The target is a fumarate reductase/succinate dehydrogenase flavoprotein-like C-terminal domain-containing protein from the Patescibacteria group.

Target sequence: MIRQQLQKLMWEKVGIVRRRRYLKEALKQIKKWEKQKVEDMELRNMLLVSRLIVESALKRKKSLGCHYVL

Starting nanobody (VHH), numbered sequentially along the chain: QVQLQESGGGLVQAGSSLRLACAATGSPLSIYATGWYRQAPGKQRGMVAIITADGFLIYADSVKGRFTISRDNAKNTVYLQMNSLKPEDTATYYCHAFRLYGSSRSGGLGNYWGQGTQVTVSS

Predicted complex (target, then binder):
């Protein structure tokens, strides 16, 4: 389900290696989920937070040397 | 597990300042993306400010230049300095801590909320 898929997406594309290509892929998928009717208010908030974190990481000129920890 | 306790809310006049604090126990906030959200009656809960574990700051457009988020790792506390308060800032303010567990692909999300503190700004 979306909750488990979000956890996996954030781990694989955001949490381990901060490549811009992976961040863009994560952002695209999160936006797709946000467009769906998600009735779980907690999941909607998790999607919002995850999108904002990814968007902010994309605004940086270079990736930091450590993992991006949520 | 982390437990979050907000403080610092109150009733103030427009133009005043308040400082909210979110004190945490159980885990260091330095490993979380920690932030403030607010919810006014009849509205959805919205992001106000976030500080990431590595110190990156995110603000809602409506509060940029007026609010400042910070973290004191020694006190395990995140603060929100709110200046130039407006009636539209009236809301319940919630502290939020969010983390993916990085040592296991099967690890769960850390997703914790405080109980909220009321901020009321009168004209």
């Amino acid at each position: 389900m979306i909750r488990q898929q979000l956890q996996k997406l954030m781990w694989e594309k955001v949490g381990i290696v901060r490549r811009r290509r992976y961040l863009k892929e994560a952002l695209k998928q999160i936006k797709k989920w946000e467009k769906q009717k998600v009735e779980d208010m907690e999941l909607r908030n998790m999607l919002l937070v995850s999108r904002l974190i990814v968007e902010s990481a994309l605004k940086r000129k270079k990736s930091l040397g450590c993992h991006y920890v949520l | 597990q982390v437990q979050l306790q907000e403080s610092g809310g109150g009733l103030v006049q427009a133009g005043s300042s308040l400082r909210l604090a979110c004190a945490a126990t159980g885990s260091p906030l330095s490993i979380y993306a920690t932030g403030w959200y607010r919810q006014a009656p009849g509205k959805q809960r919205g992001m106000v400010a976030i500080i990431t574990a590595d110190g990156f700051l995110i603000y809602a457009d409506s509060v940029k230049g007026r609010f400042t988020i910070s973290r004191d790792n020694a006190k395990n506390t995140v603060y929100l300095q709110m200046n130039s308060l407006k009636p539209e800032d009236t809301a319940t303010y919630y502290c939020h801590a969010f983390r993916l567990y990085g040592s296991s692909r099967s690890g769960g999300l850390g997703n914790y909320w405080g109980q909220g503190t009321q901020v009321t700004v009168s004209s």

All structures and outcomes here are computed predictions about the interface, and none has been tested by experiment.

The first design makes two swaps in the binder's CDR3 loop, S103M and S104G, and ranks about the same as the start. Methionine offers a flexible hydrophobic side chain, while glycine frees the backbone. Neither this design nor the start can be placed reliably on the target, so there are no contacts to compare. The start remains the running best.

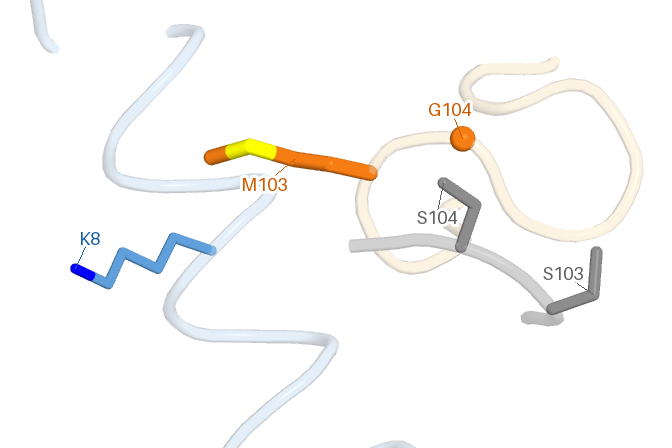
S103M and S104G near target K8, with the old binder laid onto the new pose, old side chains in gray, new ones in orange and target residues in blue. Throughout, dashed lines are the polar contacts of just the one model drawn; the text follows the consensus of the predictions, so the two can differ.

Pairing S104G with L109I, also in CDR3, leaves predicted binding essentially unchanged. Isoleucine is the same size as leucine but branches closer to the backbone. The binder's placement stays uncertain, and neither swap is kept.

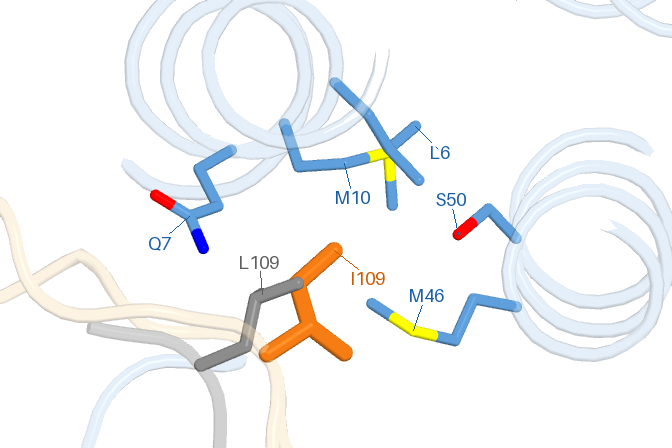
L109I with target L6, Q7, M10, M46 and S50.

S104W alone ranks level with the start. It replaces a small polar CDR3 residue with the largest aromatic one, but the added surface does not produce a well-defined complex.

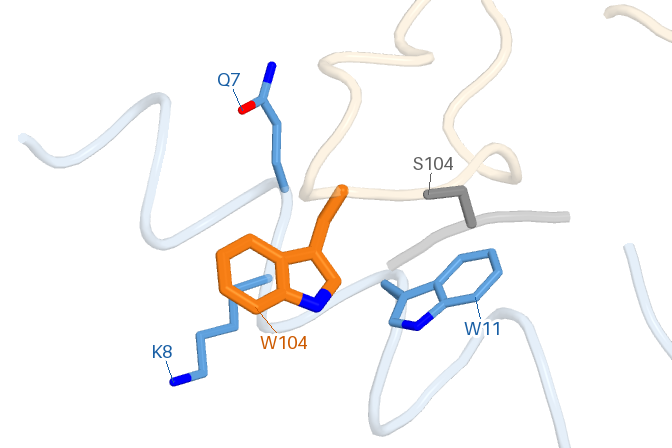
S104W near target Q7, K8 and W11, with the old binder overlaid on the new pose.

With R105Y, there is neither a predicted gain nor a loss. CDR3 gives up a positive charge for an aromatic ring bearing a hydroxyl, and how it meets the target remains unresolved.

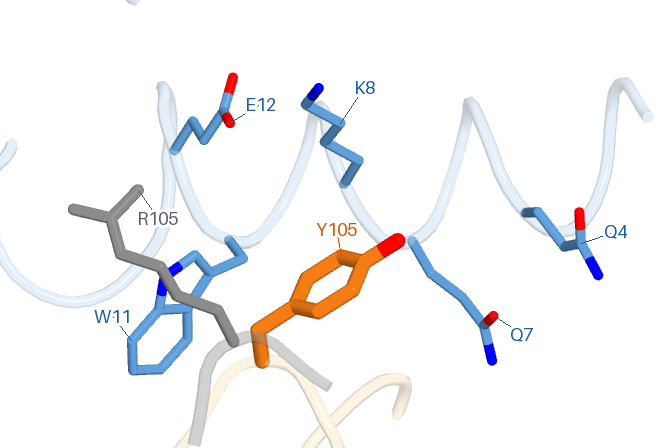
R105Y with target Q4, Q7, K8, W11 and E12.

S103G is predicted to bind about as well as the start. Removing the side chain allows CDR3 more backbone conformations, but no dependable binding mode emerges.

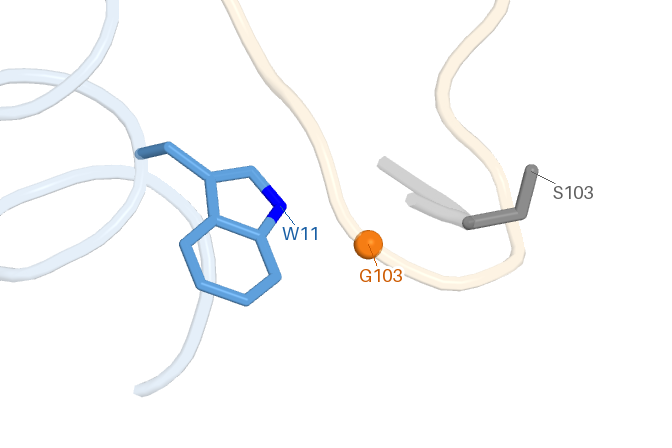
S103G beside target W11.

The swap R105T makes no real difference to the ranking. Threonine is short and neutral where arginine is long and charged. As with tyrosine, removing this CDR3 charge is not enough to settle the binder on the target.

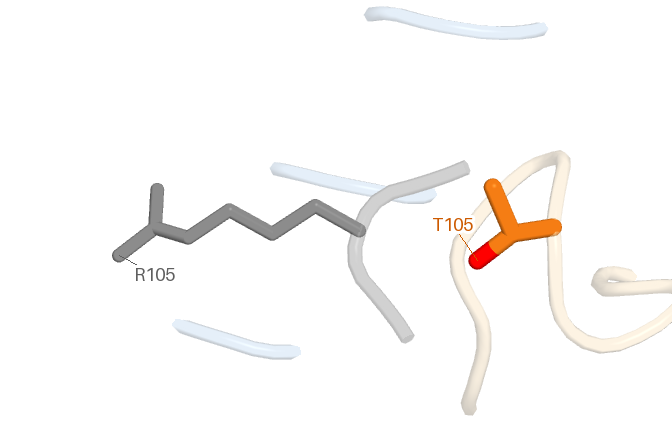
R105T with the old binder overlaid on the new pose and no target residue close enough to draw.

Combining I58G in CDR2 with G102K and N111Q in CDR3 gives a design on a par with the start. The swaps remove a hydrophobic side chain, add a positive charge and lengthen an amide by one carbon. The complex is too uncertain to assign partners to any of them.

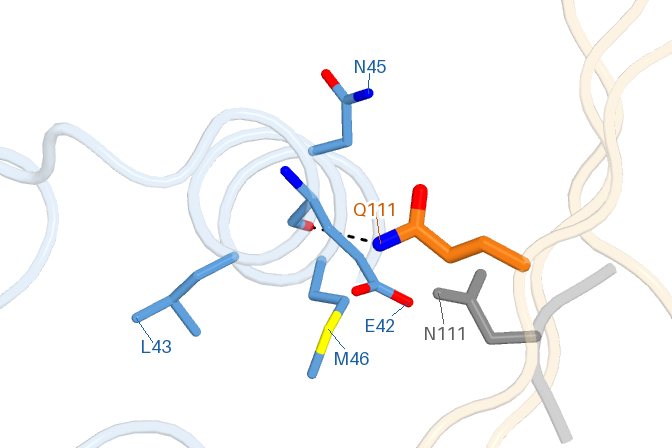
N111Q with target E42, L43, N45 and M46.

S104N leaves the ranking about where it was. Asparagine offers more hydrogen-bonding groups than serine, yet, like glycine and tryptophan at this CDR3 position, it yields no trustworthy placement.

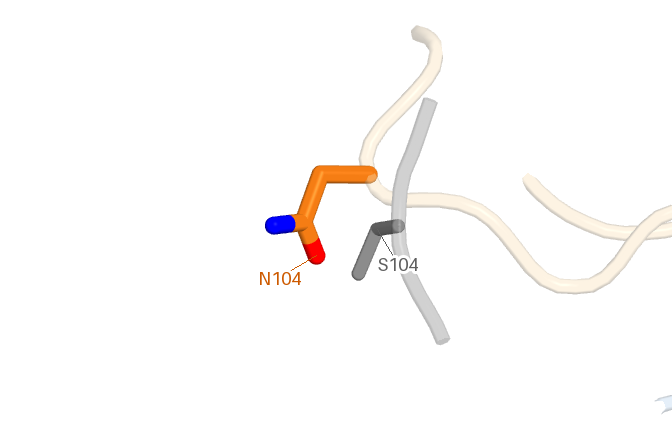
S104N with the old binder superimposed on the new pose and no target residue within drawing range.

D54G in CDR2 together with L100E in CDR3 is a predicted draw. One loop loses a negative charge, and the other acquires one in place of a hydrophobic residue. There are still no reliable contacts to interpret.

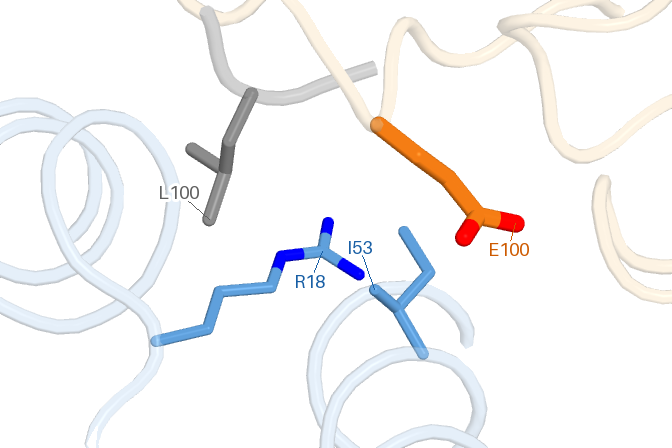
L100E near target R18 and I53, with the old binder laid onto the new pose.

Y32L in CDR1 and G102F in CDR3 together rank much like the start. Both swaps make the loops more hydrophobic, but extra nonpolar surface at these positions does not define an interface. The running best is still the unchanged starting sequence.

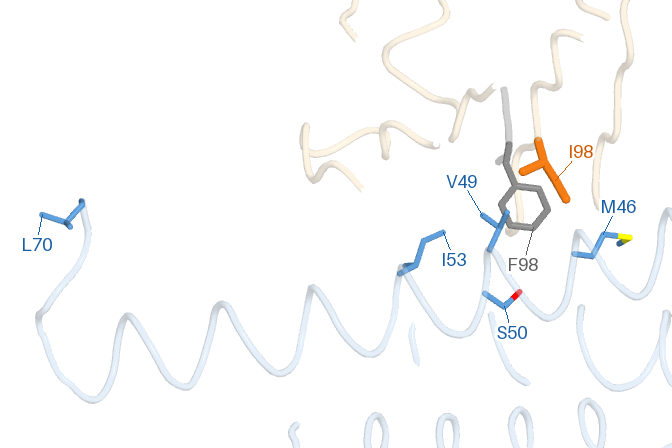
F98I with target M46, V49, S50, I53 and L70.



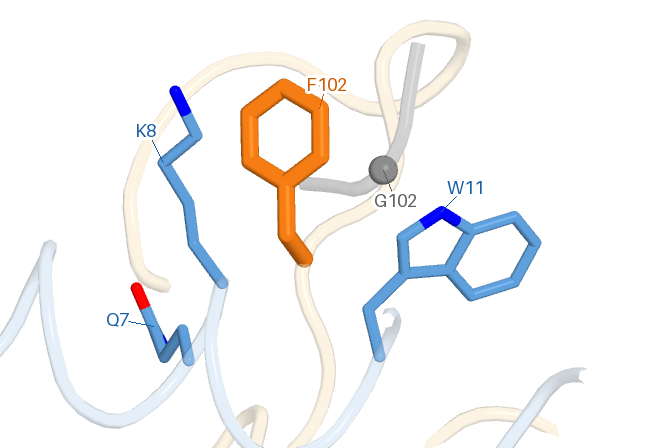
G102F near target Q7, K8 and W11, with the old binder overlaid on the new pose.

F56G in CDR2 with L100F in CDR3 gives a better predicted binder, whereas F98I, a ring-to-aliphatic swap in CDR3 made alone just before the Y32L and G102F pair, ranks level with the start and leaves the placement unresolved. With F56G and L100F, the nanobody takes up a credible position. Its F100 rests against L6, Q7 and M10 on a target helix, while its G56 only grazes target S56.

A phenyl ring suits this patch, since leucine, methionine and the carbon stem of glutamine all offer nonpolar surface. Removing the ring at binder position 56 may also let CDR2 approach more closely. The swaps arrive together, so neither can take the credit alone. Both enter the new running best.

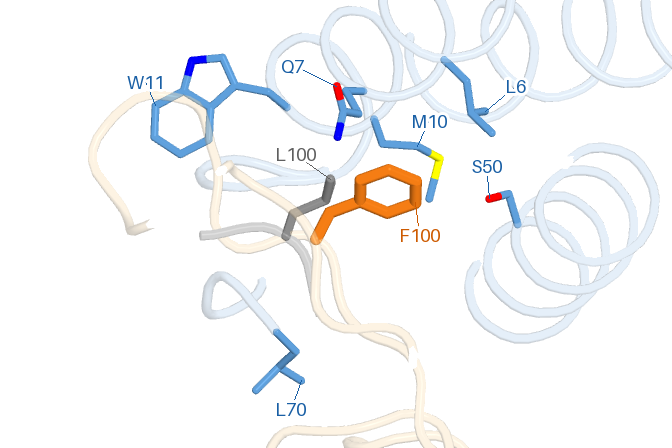
L100F with target L6, Q7, M10, W11, S50 and L70.

F98H, in CDR3, is a large predicted loss. In the running best, binder F98 lies against target M46, V49 and I53, a hydrophobic stripe along one face of a helix. With histidine, the binder no longer has a reliable placement. Histidine keeps a flat ring but brings polar nitrogens, and a likely explanation is that they lose contact with water without finding hydrogen-bond partners on this stripe. The swap is dropped.

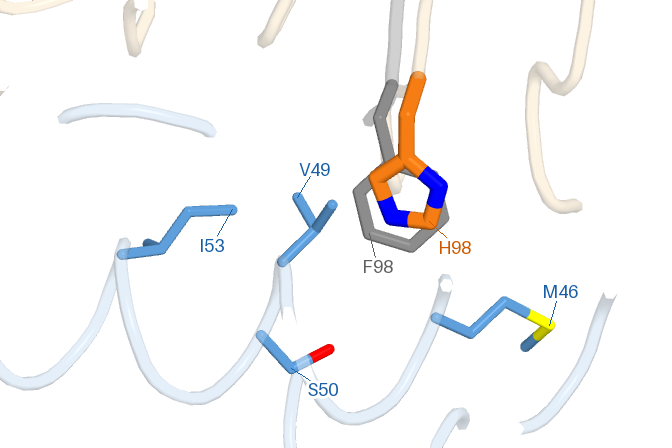
F98H with target M46, V49, S50 and I53.

The CDR1 swap A33I ranks worse than the running best. The methyl group of binder A33 fits against target I53, whereas with isoleucine the whole complex becomes uncertain. Both side chains are hydrophobic, so size is the more plausible problem: alanine may already fill the available space, leaving a branched residue to push the helix away. Alanine stays.

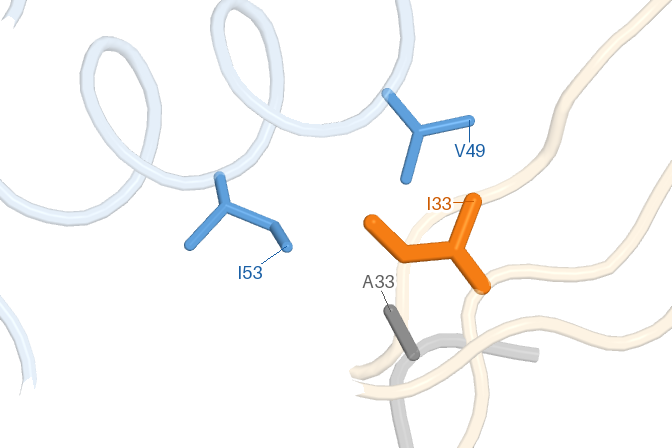
A33I beside target V49 and I53.

A design carrying A33I along with the CDR3 swaps F98Y and S103E is a poorer predicted binder. Beforehand, binder A33 contacts target I53, binder F98 covers target M46, V49 and I53, and binder S103 lightly brushes target W11. Afterward, no contacts can be assigned with confidence.

Tyrosine adds a hydroxyl near the hydrophobic stripe, and glutamate adds a charge near the tryptophan. However, A33I is unfavorable on its own, so this result cannot show whether either companion is harmful. None of the three is kept.

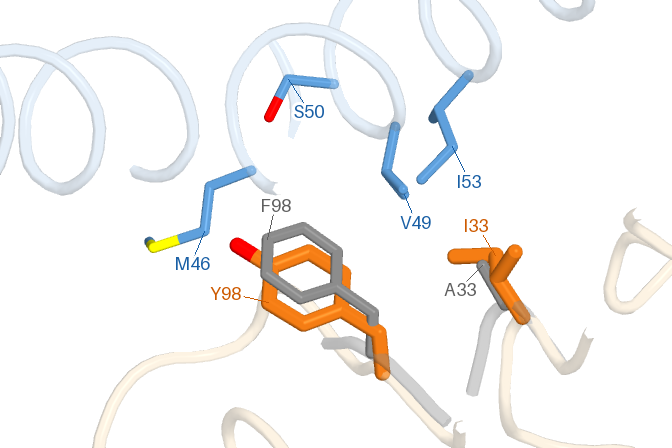
F98Y and A33I with target M46, V49, S50 and I53.

L109I, now made alone, is predicted to bind far better. Leucine at this CDR3 position contacts only target M46. Isoleucine keeps that contact and also reaches target R3 and Q7, spanning the two helical stretches that binder F98 and F100 touch separately. Elsewhere, binder Y101 gains a backbone hydrogen bond to target Q7, while framework residue W113 loses its packing against target N45.

Since the two side chains are isomers, the benefit probably comes from shape, with the earlier branch fitting between the helices or steadying the loop. The same swap made no difference alongside S104G in the starting sequence. That suggests it needs the interface established with F56G and L100F, although S104G could also have masked it. L109I joins the running best.

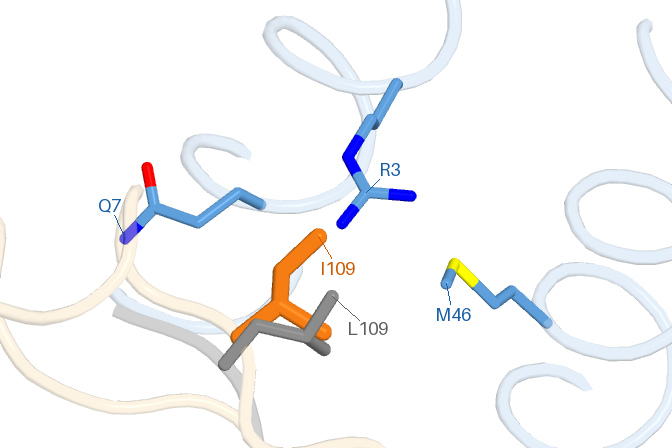
L109I with target R3, Q7 and M46.

Three CDR3 swaps, F98R, Y101F and G108D, together rank far worse. In the running best, binder F98 sits against target M46 and V49, binder Y101 makes its backbone hydrogen bond to target Q7, and binder G108 just reaches that same glutamine. The new design cannot be positioned dependably.

Arginine is a natural suspect, because it brings a charge to the nonpolar patch where histidine fared badly. Aspartate may also constrain the loop at position 108, while losing the tyrosine hydroxyl need not break a bond made by the backbone. The individual effects cannot be separated, and all three swaps are discarded.

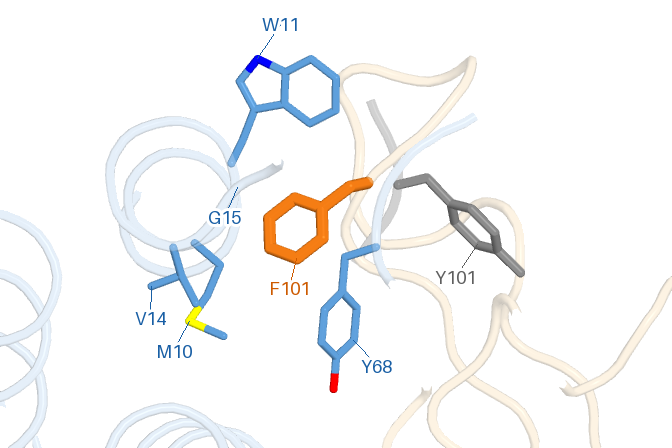
Y101F with target M10, W11, V14, G15 and Y68.

I58N in CDR2, with F98L and G108Q in CDR3, brings a predicted gain. Each new residue keeps its predecessor's partners: N58 lies against target L52, L98 against target M46 and V49, and Q108 makes only glancing contact with target Q7. The contacts change elsewhere. Binder I50 now meets target L52, and binder T52 meets target S56, while the salt bridge from binder D54 to target R18 and the backbone hydrogen bond from binder Y101 to target Q7 disappear.

Leucine preserves the hydrophobic character of position 98, so an aromatic ring appears unnecessary there. The added CDR2 packing may reflect a small shift that outweighs the lost polar contacts, but it cannot be traced to one swap. This design becomes the running best.

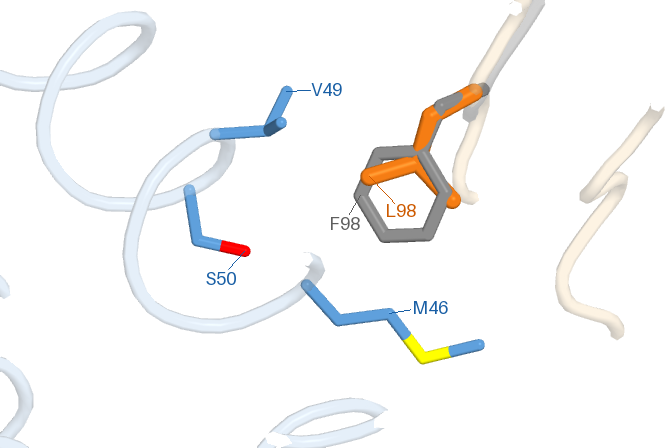
F98L with target M46, V49 and S50.

Q108G, which restores the original glycine in CDR3, ranks better. Either residue only skims target Q7, so direct contact does not explain the result. Nearby, however, binder G102 gains a backbone hydrogen bond to Q7, and glycine's flexibility may let the loop adopt the shape needed for it. The reversal is kept. It also indicates that the previous gain comes from I58N, F98L or both, and that glutamine at 108 was a cost carried along with them.

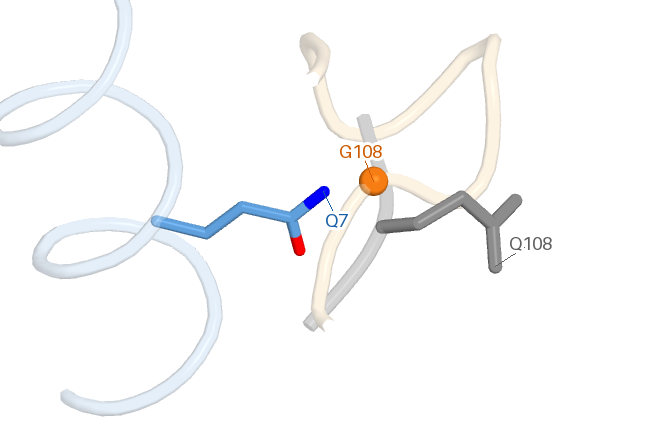
Q108G beside target Q7.

This last design is the overall best. It carries F56G, I58N, F98L, L100F and L109I, ranks far better than the start and has a confidently predicted interface.

Final sequence: QVQLQESGGGLVQAGSSLRLACAATGSPLSIYATGWYRQAPGKQRGMVAIITADGGLNYADSVKGRFTISRDNAKNTVYLQMNSLKPEDTATYYCHALRFYGSSRSGGIGNYWGQGTQVTVSS

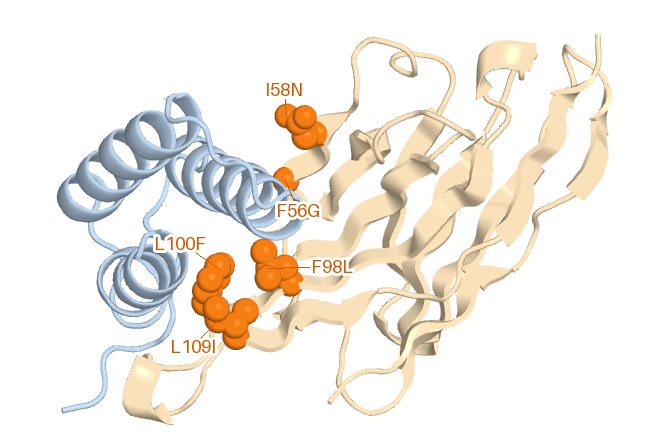
The whole final complex, with the target in pale blue, the binder in pale orange and the side chains that differ from the start as orange spheres.

For this target, the predictions favor a binder whose CDR3 lays well-fitted hydrophobic side chains across two helical stretches. Phenylalanine at binder position 100 covers target L6, Q7 and M10, and leucine at 98 covers target M46 and V49. Isoleucine at 109 links target Q7 and M46, and gives the largest predicted gain traceable to one swap. Binder A33, M47, I50 and N58 extend the packing over target L48, L52 and I53, while binder S103 rests against target W11.

Around this core, the modelled interface uses polar side chains and glycine backbones. In CDR2, T52, D54 and the backbone of G56 hydrogen-bond to target S56, and D54 forms a salt bridge with R60 in a target loop. Binder G102 makes a backbone hydrogen bond to target Q7, binder N111 and W113 hydrogen-bond to target E42, and framework Y37 does so to target N45. These contacts describe the final model, and their separate contributions are untested.

The predictions favor keeping binder position 33 small, position 98 nonpolar and position 108 as glycine, with glycine at 56 accompanying the ring at 100. They argue against added bulk facing target I53 from CDR1, and against polar or charged side chains on the M46 and V49 patch.